Q: A tyrosine on one strand of the target, a DUF6292 domain-containing protein from Pseudonocardiaceae, lies beneath the first helix of a 65-residue minibinder.

The target sequence is MTVVVPLPTDQQAAVHLLHGYLTDVAAALGVGPESCTVDQDTPVSAYLALDTHLPTHPDRDLALLWDERTGWAAAVETHSGEDLIVVDHLDDPDLLPPPHRVARFVRTLHTEGPRHRDPRHHRTATTHAALARLLRRRPNPDLAPGRHAHPAGIAAAG

The starting binder is NNSGPRVRLSPIHRPSARLQRLLRQLKRALREAEASGDEEAAAELRELVDEFTAVGEAMFRAEAQ

Predicted complex (target, then binder):
Amino acid sequence: MTVVVPLPTDQQAAVHLLHGYLTDVAAALGVGPESCTVDQDTPVSAYLALDTHLPTHPDRDLALLWDERTGWAAAVETHSGEDLIVVDHLDDPDLLPPPHRVARFVRTLHTEGPRHRDPRHHRTATTHAALARLLRRRPNPDLAPGRHAHPAGIAAAG
Amino acid sequence: NNSGPRVRLSPIHRPSARLQRLLRQLKRALREAEASGDEEAAAELRELVDEFTAVGEAMFRAEAQ
């Protein structure tokens, strides 16, 4: 019988705040929360499925990956269901940029193609408390340009 | 330099990635049924898309606890 150990409040706070951030990023990209998952084991990571393809990879679905050590990356799905091919990293000084900057990254991938950049961030994985503090210090959401999907931009037409 | 590193998706992420692949396949089938005028298939596919979208939303919300 596994003993139930209370989870630290820092872990619950970090996971909760990260889910809120990912919901806002997904909305900026025109997908719903069903597209997101979080792996709360260290290093904390996230996966976000998109409903679009890069012109450079027309037969592979585009996804975003986030990792607390390296930040945002763009990847294309393989048909194995287990592997992705990383095609770029977001070059942003913020590990957790506002959702509109993540959306701009994706638009740039579509218009200019992936740049195959290395990660800008090389953080050591930290505690859930440190991640929660970073998430609490995110820029005010009123700085985001919009919280609705724009079909005129990078269309994820259904 | 068009190659990128392959990364293995975490076992935690794989179920969501598979659900999203299924959802994309269902959405494509729905568009095809609508384009061909197959309203019976389209109605069934809309229902499946809605159901699996709701499953994915519930999974994400459960993770947030």

How do they meet?

A: That tyrosine is target Y47, touched by binder H13 and A17. A short binder strand pairs with the target backbone around L84, and the second helix lies against target H19, P33 and E34. All structures and changes in binding here are computed, and none is confirmed by measurement. Each step edits the binder and is compared with the reference, the best design so far.

Q: What does Q20M do in the first helix?

A: Predicted binding is improved, and this becomes the reference. Glutamine hydrogen-bonds to the backbone of target E34 and touches S35 and A49. Methionine gives up the bond but rests against all three, so a flexible nonpolar chain seems to suit this patch.

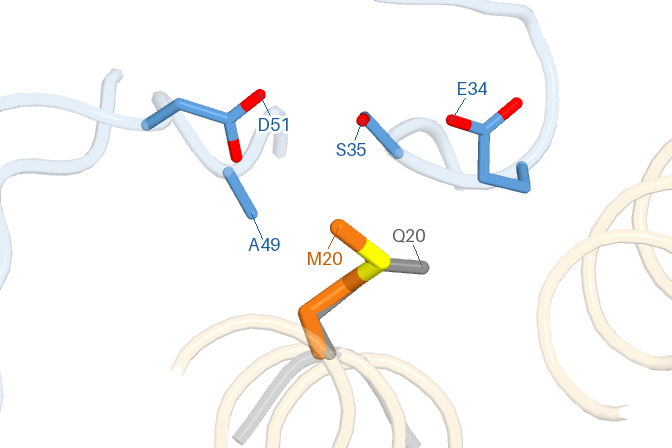
Q20M beside target E34, S35, A49 and D51, with the old side chain gray, the new one orange and target residues blue. Only one of the repeated predictions is pictured each time, with dashes for its possible hydrogen bonds; the description keeps to bonds found in a majority of the models.

Q: What about R21H, E57Y and F60H together?

A: They greatly reduce predicted binding and are dropped. In the first helix, position 21 trades target H79 for a hydrogen bond to D61. In the second, Y57 moves from target E34 to P33, while H60 hydrogen-bonds to target H19 and the P33 backbone but leaves C36. Binder E63 loses its bond to target H19. A polar ring may replace phenylalanine poorly, though no edit is isolated.

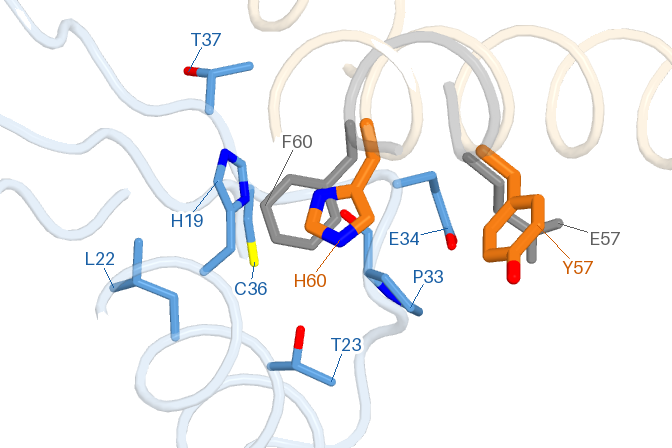
F60H and E57Y with target H19, P33, E34, C36 and nearby residues.

Q: And R21E alone?

A: Predicted binding is essentially unchanged, so arginine stays. It lies against target H79 and hydrogen-bonds to its backbone, whereas glutamate only grazes H79 and G81. Tolerance of a charge reversal suggests this contact contributes little.

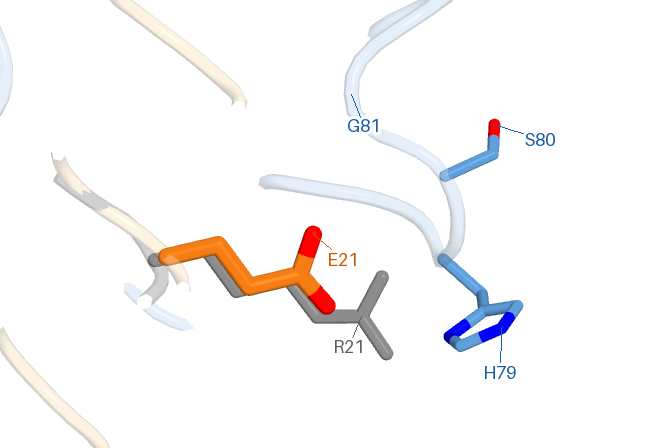
R21E near target H79, S80 and G81.

Q: How does L9I fare, in the loop after the strand?

A: It leaves predicted binding about the same and is not kept. Both residues touch target L84 and share a backbone hydrogen bond with E82. Isoleucine exchanges contact with target Y47 for E82, apparently an even trade between similar hydrophobic side chains.

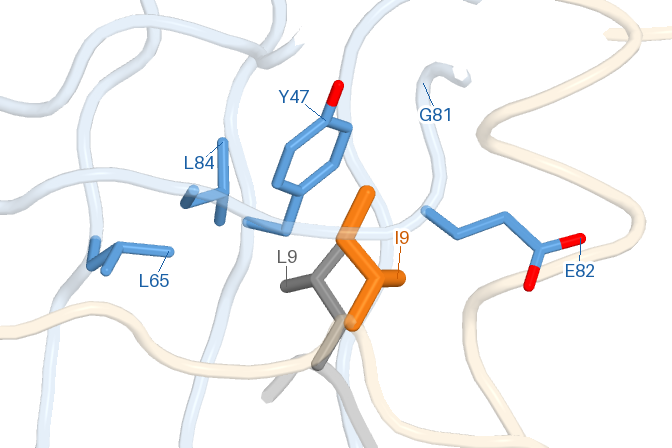
L9I among target Y47, L65, G81, E82 and L84.

Q: What follows from L23A in the first helix?

A: Predicted binding is sharply reduced, and leucine stays. It only brushes target E34, and alanine has no lasting contact, while binder R28 gains a salt bridge to target D61. These contacts don't explain the loss. Leucine may help hold the binder's helices together.

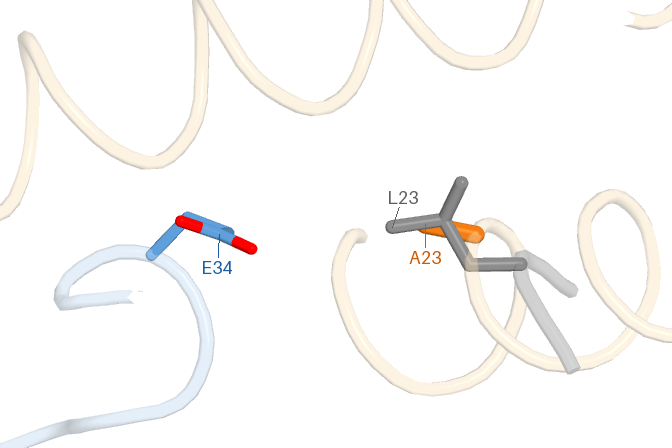
L23A near target E34.

Q: The next step combines N2I, S16H and A17V. What happens?

A: The combination improves predicted binding, and all three edits enter the reference. Near the binder's N-terminus, asparagine hydrogen-bonds to target R60 and touches I85; isoleucine instead nestles against H57, R60, V76 and I85. In the first helix, H16 keeps serine's contact with target T37 and adds hydrogen bonds to the backbone of E34 and C36. V17, like alanine, meets target Y47. Wider nonpolar contact and new backbone bonds could both help, but the credit cannot be divided.

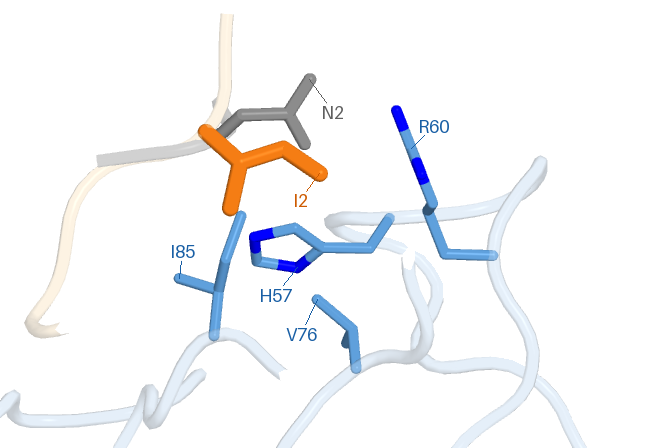
N2I with target H57, R60, V76 and I85.

Q: What does F60V do in the second helix?

A: Predicted binding is reduced, so phenylalanine remains. Its ring spans target H19, P33 and C36, whereas valine touches H19 and E34. The smaller side chain probably leaves this surface poorly covered.

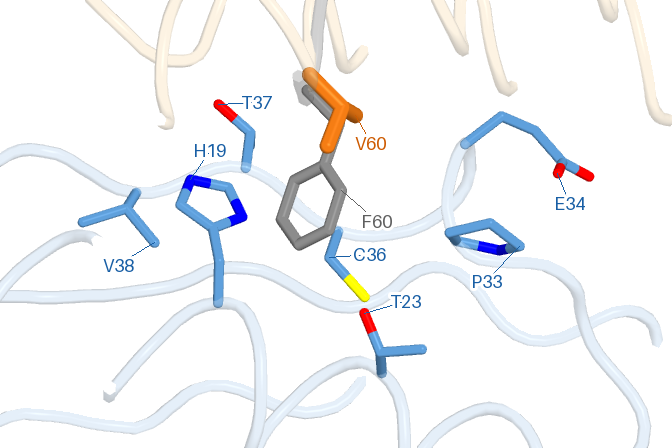
F60V beside target H19, P33, E34, C36 and their neighbors.

Q: How about P5H, S10F and M20Q?

A: The result is a large reduction in predicted binding, and none is kept. Just before the strand, H5 retains the backbone bond to target V86 but loses proline's snug contact. In the loop, F10 touches target S45 in place of serine's hydrogen bond to D39. Q20 bonds to the backbone of target E34 and S35, and binder R8 loses its salt bridge to target E82. Undoing the earlier methionine gain plausibly contributes, though the other edits may too.

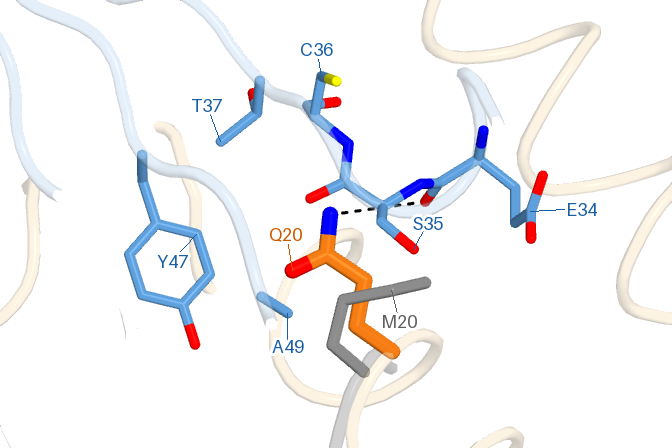
M20Q with target E34, S35, Y47, A49 and nearby residues.

Q: What comes of E63S, near the end of the second helix?

A: Predicted binding is improved, making this the new reference. Glutamate hydrogen-bonds to target H19, T37 and the V38 backbone. Serine lets go of H19 but keeps the other bonds, lies against V38, and adds a bond from its own backbone to target Q40. A small hydroxyl side chain may let the helix end settle against this strand.

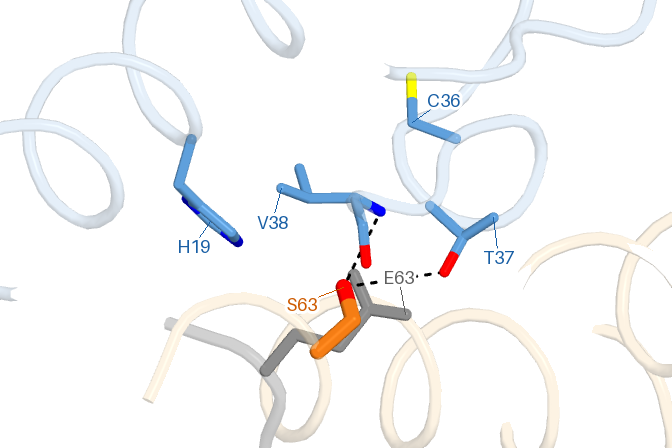
E63S beside target H19, C36, T37 and V38.

Q: And R28K, E57D and S63V together?

A: Predicted binding is heavily reduced, and the reference stands. Position 28, in the first helix, loses a faint contact with target H53, and the shorter D57 only skims target P33 and E34. V63 still touches target V38 but, with no hydroxyl, cannot make serine's side-chain bonds. The backbone bonds from binder positions 63 and 65 to target Q40 also vanish. That loosened helix end is a likely cause, though not an isolated one.

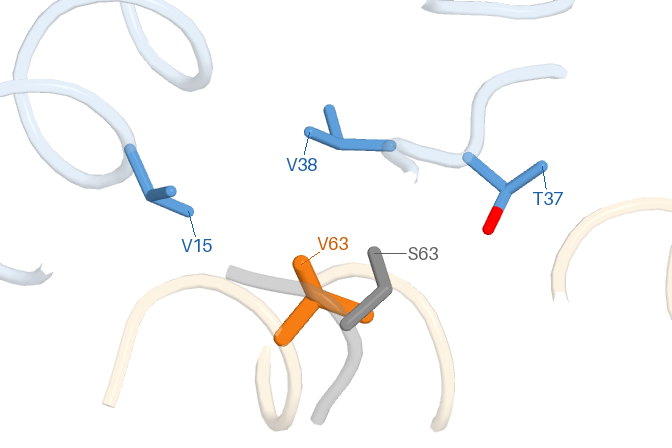
S63V near target V15, T37 and V38.

Q: What does S63M do by itself?

A: It reduces predicted binding and is set aside. Methionine lies against target T37 and V38 without any of serine's hydrogen bonds, and binder Q65 loses its bond to target Q40. Nonpolar contact seems unable to make up for polar anchoring here.

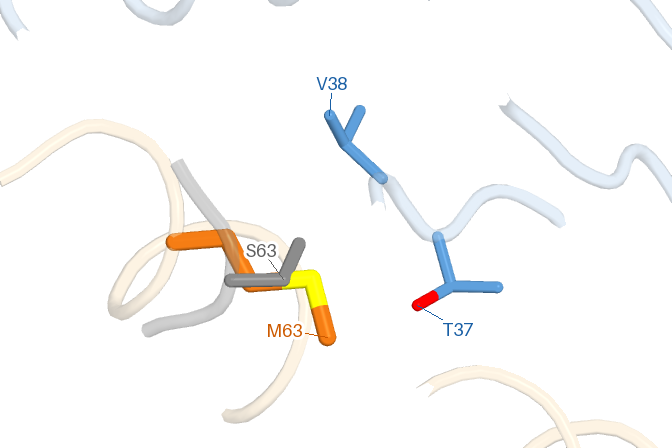
S63M with target T37 and V38.

Q: What about R6K, L23A and E57D?

A: Predicted binding is greatly reduced, so these are discarded. On the strand, K6 touches target D83 but lacks arginine's salt bridge to it and contact with I85. A23 again has no stable contact. D57 bonds to the backbone of target E34 while remaining near its negative charge, and binder S63 loses its bond to target T37. L23A alone brings a large predicted loss in an earlier step, so it may account for much of this one.

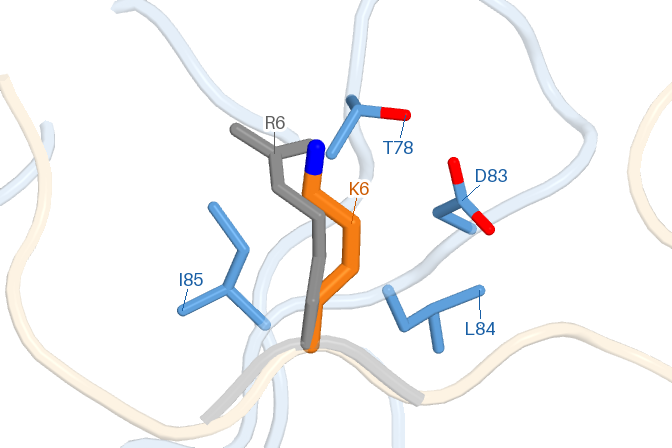
R6K near target T78, D83, L84 and I85.

Q: How does L9Q turn out?

A: With glutamine, predicted binding is reduced, and leucine is retained. The backbone bond to target E82 survives, as do contacts with E82 and L84, but contact with D83 goes. Since isoleucine is tolerated, the likelier problem is a polar amide beside hydrophobic target L84.

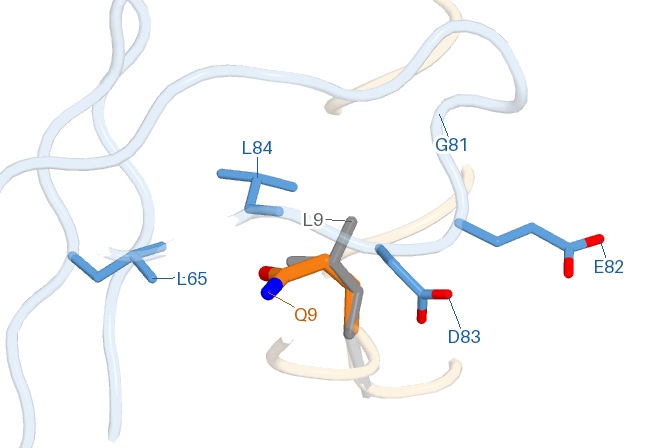
L9Q among target L65, G81, E82, D83 and L84.

Q: What does R24N change in the first helix?

A: Predicted binding is about the same, and the reference keeps arginine. It forms salt bridges with target D61 and E77 and bonds to the backbone of L50 and L62. Asparagine keeps the L50 bond, hydrogen-bonds to D61 and touches D51. Binder R28 picks up a salt bridge to target D61, which may compensate.

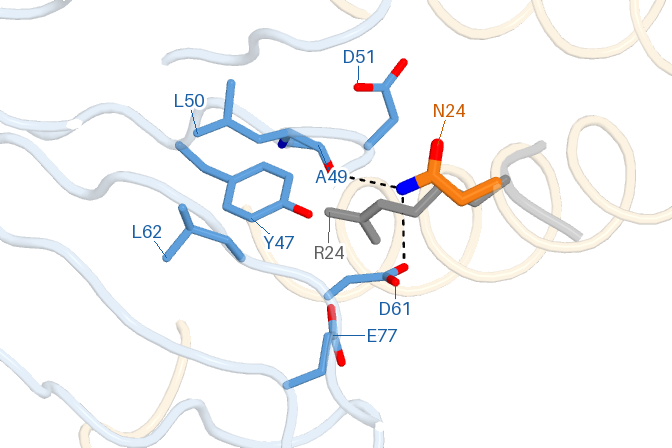
R24N with target L50, D51, D61, L62, E77 and nearby residues.

Q: And Q65L, at the C-terminus?

A: It leaves predicted binding effectively unchanged and is not adopted. Either residue bonds to target Q40 through its own backbone, so the side chain appears to matter little.

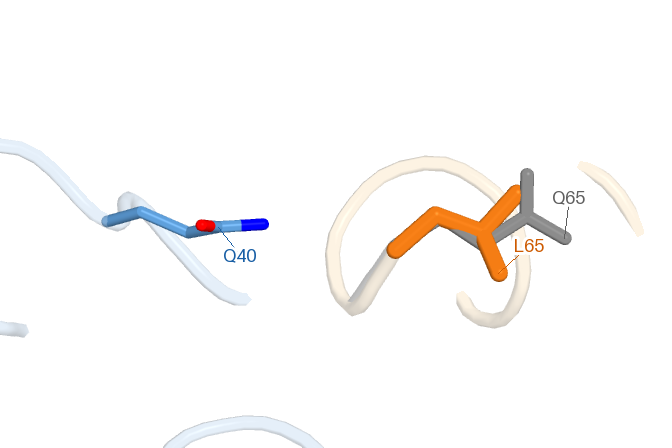
Q65L beside target Q40.

Q: What is the effect of P5G?

A: Predicted binding is largely unchanged, and proline stays. Glycine preserves the backbone bond to target V86, although binder R6 loses contact with target I85. The pairing apparently holds without proline's rigid ring.

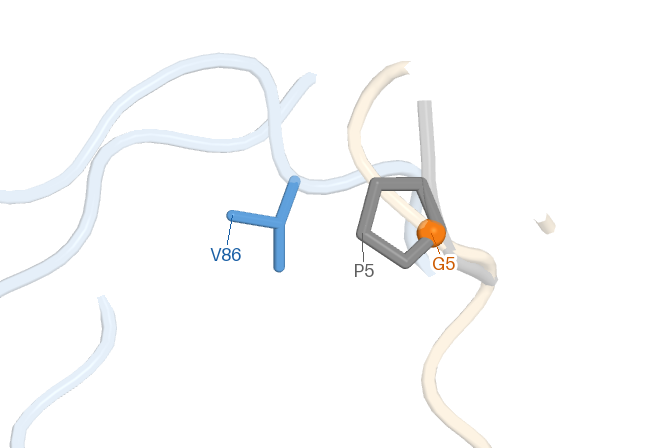
P5G beside target V86.

Q: How does S63Y fare?

A: Predicted binding is reduced, and serine remains. Tyrosine makes only glancing contact with target V15, T37, V38 and Q40. Serine's hydrogen bonds disappear, along with the bond from binder Q65 to target Q40. Tyrosine has a hydroxyl too, but its ring probably holds it too far out.

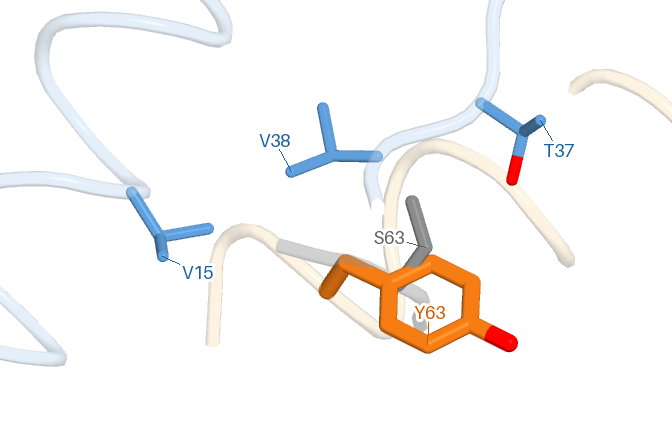
S63Y near target V15, T37 and V38.

Q: What about R24K?

A: Predicted binding is much the same, so the reference holds. Lysine keeps the salt bridge to target D61 and the bond to the L50 backbone, and touches D51, but loses E77 and L62. As with asparagine, arginine's extra links seem dispensable.

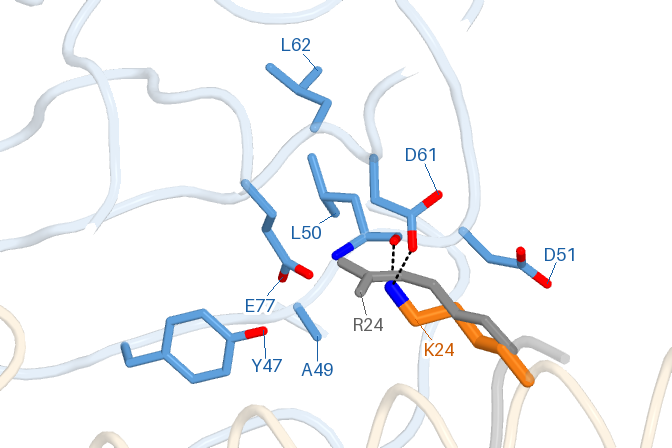
R24K with target L50, D51, D61, L62, E77 and nearby residues.

Q: Which design is best overall?

A: The reference reached with E63S, which also carries N2I, S16H, A17V and Q20M. Its predicted binding is greatly improved over the start, and its interface is modelled with confidence.

Its sequence is NISGPRVRLSPIHRPHVRLMRLLRQLKRALREAEASGDEEAAAELRELVDEFTAVGEAMFRASAQ

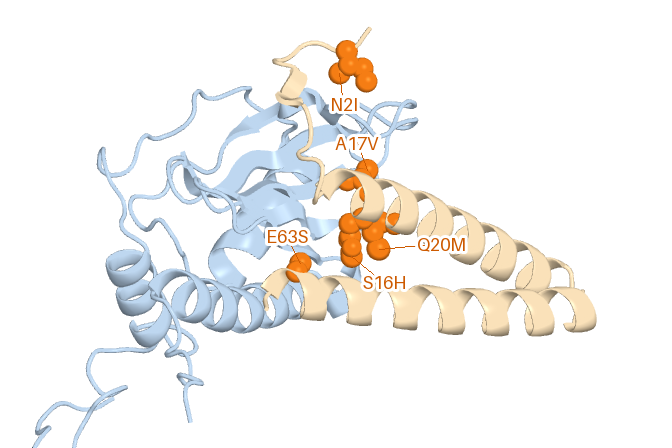
The whole final complex, with the target pale blue, the binder pale orange and side chains that differ from the start as orange spheres.

Q: So what does this target want from a binder?

A: The predictions favor backbone pairing from binder positions 5, 7 and 9 to target V86, L84 and E82, with leucine or isoleucine at 9. In the first helix they favor methionine over glutamine at 20, against target S35 and A49. I2, H16 and V17 are favored as a group, bringing nonpolar contact around target I85 and Y47 and hydrogen bonds to the backbone of E34 and C36. Binder H13 also covers target Y47 and its surroundings, though no step tests it.

In the second helix, they favor a large nonpolar ring at 60, over target H19, P33 and C36, and a small polar serine at 63, bonding to target T37 and V38. Positions 5, 21, 24 and 65 each tolerate at least one very different side chain, so a salt bridge or hydrogen bond in the model need not be essential.

The predictions argue against glutamine at 9, valine at 60, and bulky methionine or tyrosine at 63. They also argue against shrinking L23, which hardly meets the target but may support the binder's fold.